The starting design is a 79-residue helical minibinder set against amidophosphoribosyltransferase from Flavobacteriales, or possibly one domain of that enzyme. Every structure here is a computed model of the pair, and every outcome is a prediction, not a measurement.

Target sequence: MLKNLLKLLFPTLCYGCNSLLLNNEKMLCATCIHNLPYTNHHLLEMNHVKGKFYGIIDIQFASSMLYFQNNGIVQRLIHQLKYKGKQEIGTYLAENYALDLKDIDNKYKFDLIIPVPLHPKKIKKRGYNQVETFCLTLSKALQISYNSEILFRKNNSKTQTRKNKNERFENTESFFDVIFDETFHGKHFLLVDDVITTGATIESCVKALLKIPNAKVSVITIAYTQS

Starting design: MIKELIKIAEEFLKEFEKTGDEYTLMKLHRVLITVAYLIGQENPKLKPTADKIKIEIYEAVTKKDTKALGKIIEKFKKL

The binder's first helix lies against target Leu43 and Leu44. Its second helix meets a loop containing target Tyr38 and Asn40, and also reaches the target's Leu99, Asp100, Tyr67 and Gln69. The second and third helices both touch target His34. Each trial mutates the binder, working from the best design so far and being compared with it.

What happens when Tyr58, in the third helix, changes to Met?

Result: The prediction is about the same. Met rests against target His34 as Tyr does, suggesting that this contact does not need an aromatic ring. The starting design stays in place.

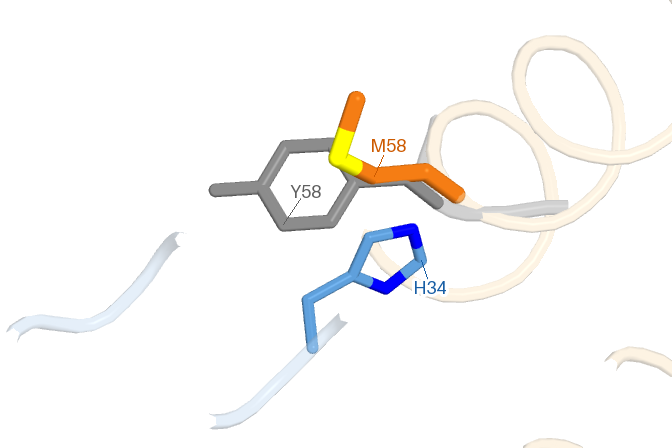
Tyr58 to Met beside target His34, with the old side chain gray, the new one orange and the target's residues blue. These views use one predicted model apiece and draw its polar contacts as dashes; the text goes by what most predictions agree on, which may be fewer bonds.

How does Arg30 to Glu, in the second helix, fare?

Result: It ranks far lower. Arg30 lies against target Tyr38 and hydrogen-bonds to it, bonds through its backbone to target Asn40, and forms a salt bridge with target Asp100. The variant cannot be placed reliably on the target, plausibly because Glu brings a negative charge toward that negatively charged aspartate.

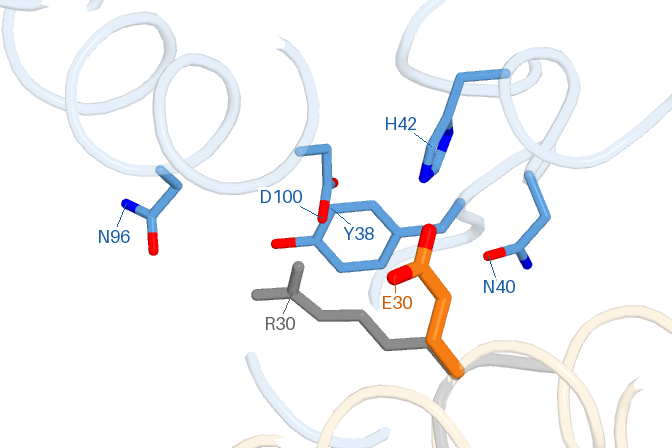
Arg30 to Glu, laid onto the earlier pose, with target Tyr38, Asn40 and Asp100.

What comes of pairing Thr34 to Asn with Leu69 to Phe?

Result: The ranking hardly moves. In the second helix, Thr34 hydrogen-bonds to target Asn40 and the backbone of target Tyr38, whereas Asn bonds to the backbone of target Thr39, perhaps an even trade. Binder position 69, in the fourth helix, makes no lasting target contact either way.

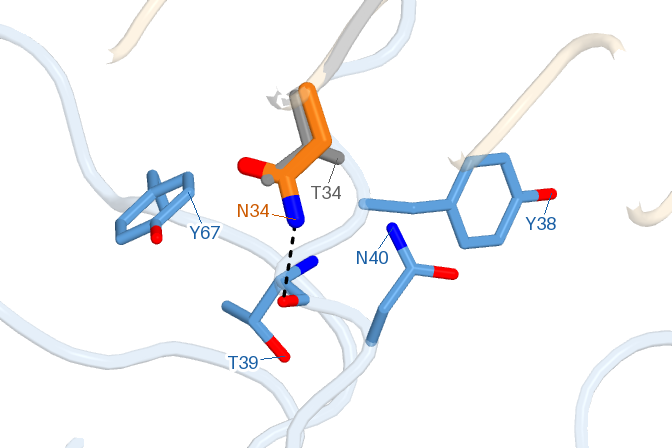
Thr34 to Asn among target Tyr38, Thr39, Asn40 and Tyr67.

What about His29 to Asn with Thr34 to Gln, both in the second helix?

Result: This is a large predicted loss. Binder His29 leans on target His34 and hydrogen-bonds to it, while Asn offers only a bond to its backbone. Gln34 bonds to target Asn40, Tyr67 and the Thr39 backbone, but binder Arg30 loses its backbone bond to target Asn40, and binder Met1 leaves target His48. New hydrogen bonds do not guarantee a gain, and either mutation could be responsible.

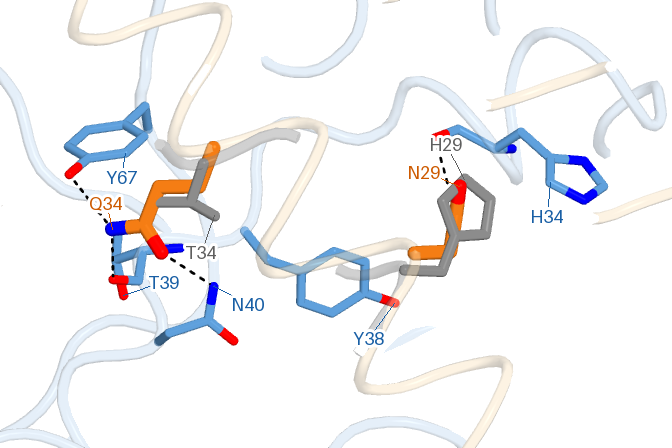
Thr34 to Gln and His29 to Asn, with target His34, Thr39, Asn40 and Tyr67.

Where does combining Thr34 to Asn, Ala50 to Val, Leu69 to Phe and Phe76 to Leu lead?

Result: The variant comes out roughly level. Asn34 again bonds to the backbone of target Thr39, now also resting against that residue. The other positions, in the third and fourth helices, have no steady hold on the target before or after.

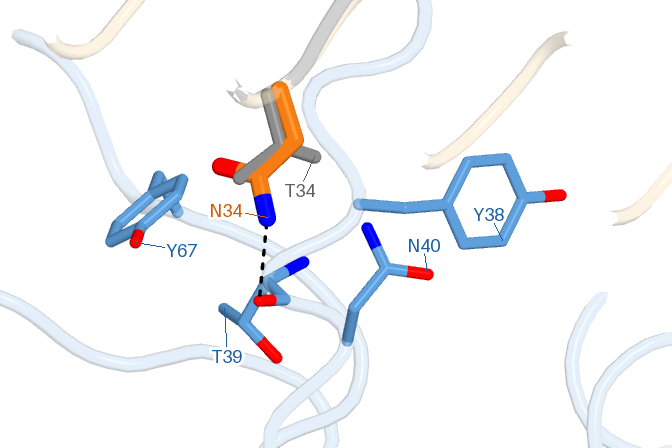
Thr34 to Asn near target Tyr38, Thr39 and Asn40.

How do Phe16 to Tyr and Lys71 to Glu affect the design?

Result: There is no clear predicted change. These positions, in the first and fourth helices, make no consistent target contact in either form, which may be why even a charge reversal is tolerated.

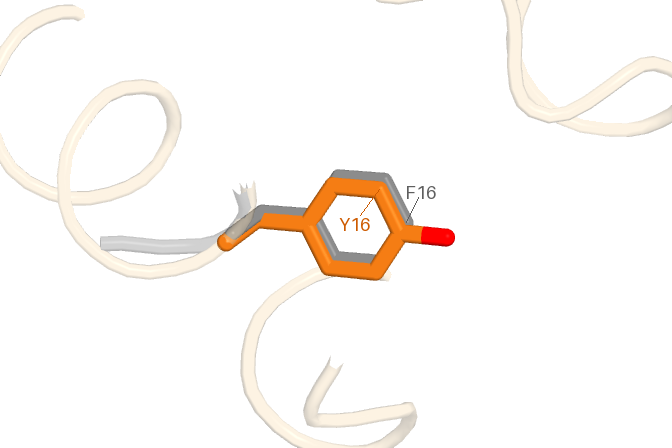
Phe16 to Tyr, with no target residue close enough to draw.

What does Leu5 to Val do in the first helix?

Result: It scores below the starting design, which remains the best design so far. Both side chains touch target Leu44, and binder Met1 adds a contact with target Asn47, so the contacts alone do not explain the loss. The shorter Val may fit less snugly, and it generally suits helices less well.

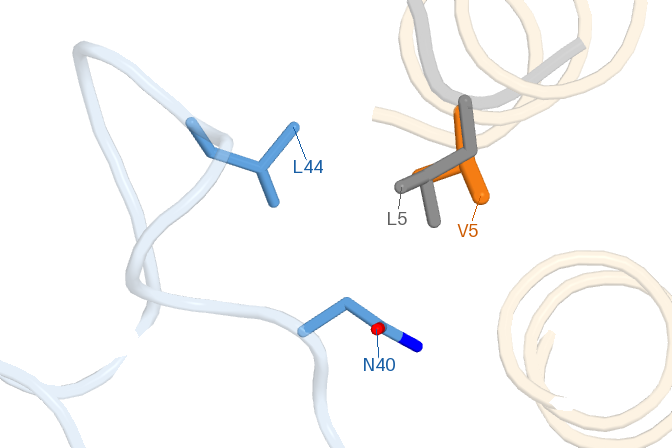
Leu5 to Val beside target Asn40 and Leu44.

What follows from Arg30 to Val together with Ile33 to Thr?

Result: The pair comes out far behind in the prediction, with no dependable placement on the target. Val cannot form the salt bridge to target Asp100, and Thr offers less nonpolar surface where Ile33, in the second helix, meets target His34. The trial does not separate these possible costs.

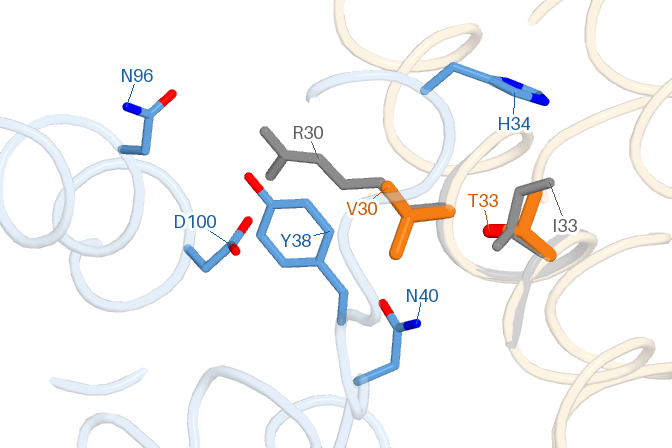
Arg30 to Val and Ile33 to Thr, laid onto the earlier pose, with target His34, Tyr38 and Asp100.

How does the design respond to Thr34 to Gly?

Result: It ranks higher and becomes the best design so far. Gly gives up the hydrogen bonds to target Tyr38 and Asn40 and only grazes them. Meanwhile, binder Arg30 gains a hydrogen bond to target Asn96, and binder Tyr23 loses one to target Asp100. Removing the side chain may let the helix settle more favorably against the target loop.

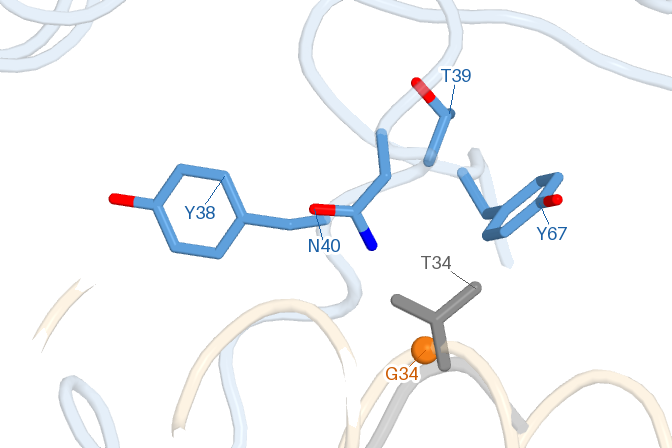
Thr34 to Gly facing target Tyr38, Thr39 and Asn40.

With Gly34 carried forward, what is the effect of Lys54 to Gln?

Result: The prediction is essentially unchanged, and Lys stays. In the third helix, Lys54 hydrogen-bonds through its backbone to target His34, whereas Gln only brushes target His34 and Asn35. That bond appears dispensable.

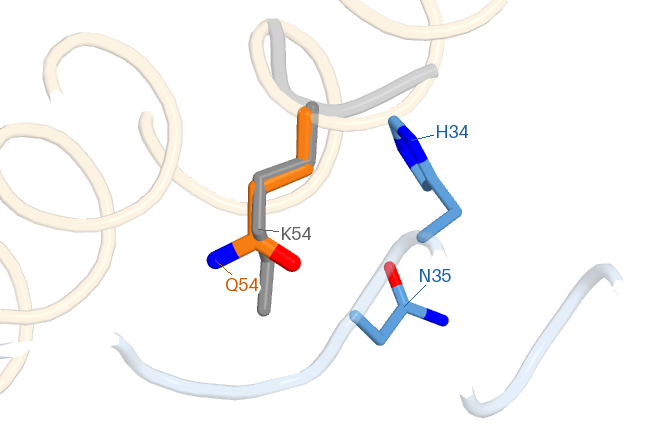
Lys54 to Gln near target His34 and Asn35.

What happens when Arg30 to Lys accompanies Tyr58 to Met?

Result: This is a predicted gain, and both mutations are carried forward. Lys30 keeps the salt bridge to target Asp100, the backbone bond to target Asn40 and the contact with target Tyr38. It loses the hydrogen bond to that tyrosine, but presses against Asp100 and now bonds to the backbone of target Asn96 as well as its side chain. Met58 still touches target His34. Since Tyr58 to Met alone is neutral in the starting design, Lys is the likelier contributor, though it is not tested alone.

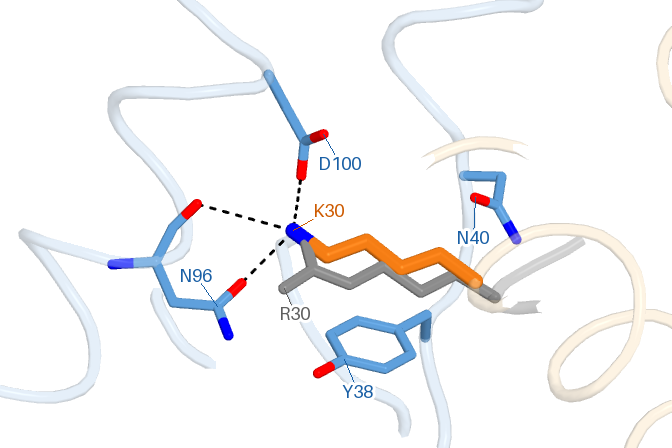
Arg30 to Lys among target Tyr38, Asn40, Asn96 and Asp100.

How does Phe12 to Leu fare alongside Lys30 to Ile?

Result: The variant scores far below the best design so far, and its position on the target is uncertain. Ile has no charge to pair with target Asp100 and no polar tip for target Asn96. Replacing Phe12 in the first helix may also disturb the contact with target Leu43, so neither mutation can be singled out.

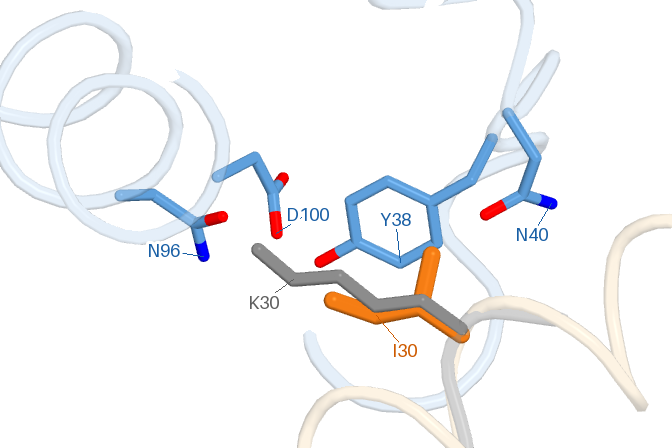
Lys30 to Ile, laid onto the earlier pose, with target Tyr38, Asn96 and Asp100.

What does Tyr37 to Trp bring to the second helix?

Result: It ranks about the same and is not kept. The larger ring touches target Pro37, Tyr67 and Gln69, just as Tyr does. Binder Gln41 picks up a hydrogen bond to target Gln69, without evident benefit.

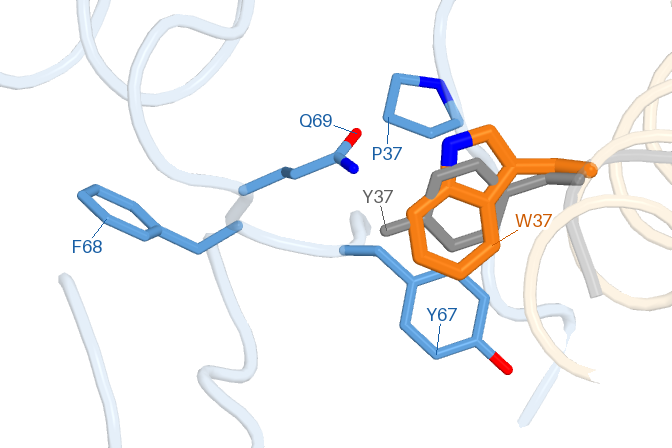
Tyr37 to Trp beside target Pro37, Tyr67 and Gln69.

What if Tyr37 to Trp comes with Gln41 to Tyr, Ile55 to Pro and Thr62 to Asn?

Result: The combination comes out ahead in the prediction, and all four mutations are kept. Where Gln41 in the second helix only skims target Gln69, Tyr41 lies against target Tyr67 and Gln69. Trp37 leaves those residues, stays on target Pro37 and hydrogen-bonds to the backbone of target Asn35. Binder Ile33 and Met58 gain contacts with target Tyr38 and Ala30, respectively. Positions 55 and 62, in the third helix, make no steady target contact before or after. The two rings may cover this surface better together, but no single mutation can be credited.

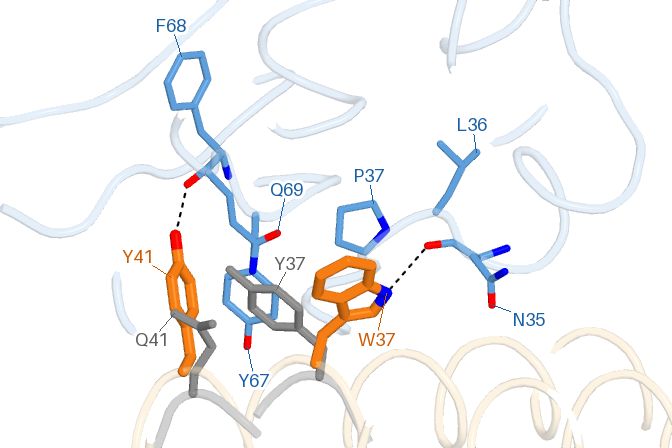
Tyr37 to Trp and Gln41 to Tyr, with target Asn35, Pro37, Tyr67 and Gln69.

What is the effect of Tyr41 to Lys?

Result: It is a predicted loss, so Tyr stays. Lys touches target Gln226 instead of Tyr67 and Gln69, and binder Ile33 shifts from target Tyr38 to His34. This suggests that a broad ring suits the patch around target Tyr67 better than a flexible, charged chain.

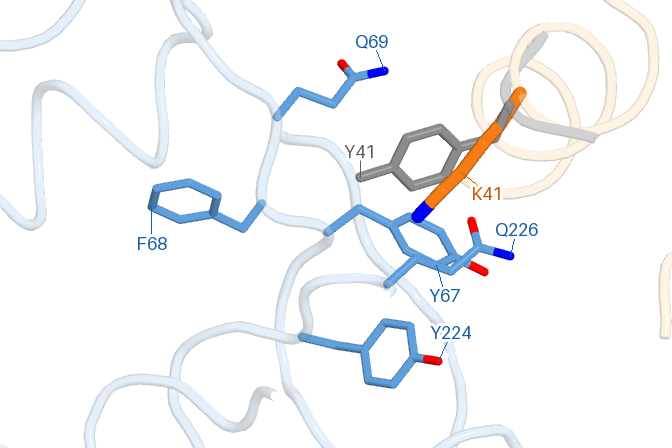
Tyr41 to Lys near target Tyr67, Gln69 and Gln226.

The best design overall ranks far higher than the start in the prediction. It carries Arg30 to Lys, Thr34 to Gly, Tyr37 to Trp, Gln41 to Tyr, Ile55 to Pro, Tyr58 to Met and Thr62 to Asn, and its interface is modeled with confidence.

Final design: MIKELIKIAEEFLKEFEKTGDEYTLMKLHKVLIGVAWLIGYENPKLKPTADKIKPEIMEAVNKKDTKALGKIIEKFKKL

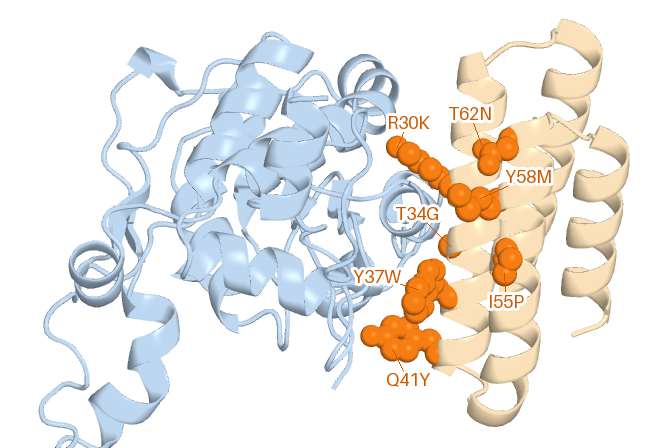
The final complex, with the target pale blue, the binder pale orange and side chains that differ from the start as orange spheres.

What does this target want from a binder?

The predictions favor a long, positively charged side chain at binder position 30, lying along target Tyr38 and reaching Asn96 and Asp100. They prefer Gly to Thr at binder position 34, facing the target loop. They also favor an aromatic ring at position 41 against target Tyr67 and Gln69, seen here alongside binder Trp37.

Around this center, nonpolar binder residues Leu5, Ile8 and Phe12 cover target Leu43 and Leu44, while binder Tyr23 and Met26 meet target Leu99. Binder His29, Ile57 and Met58 surround target His34, and binder Ile33 rests on target Asn35 and Tyr38.

The predictions argue against Val at binder position 5, Lys at 41, and Asn29 paired with Gln34. Most consistently, they disfavor losing the positive charge at position 30: every variant that does so, alone or with another mutation, ranks far lower.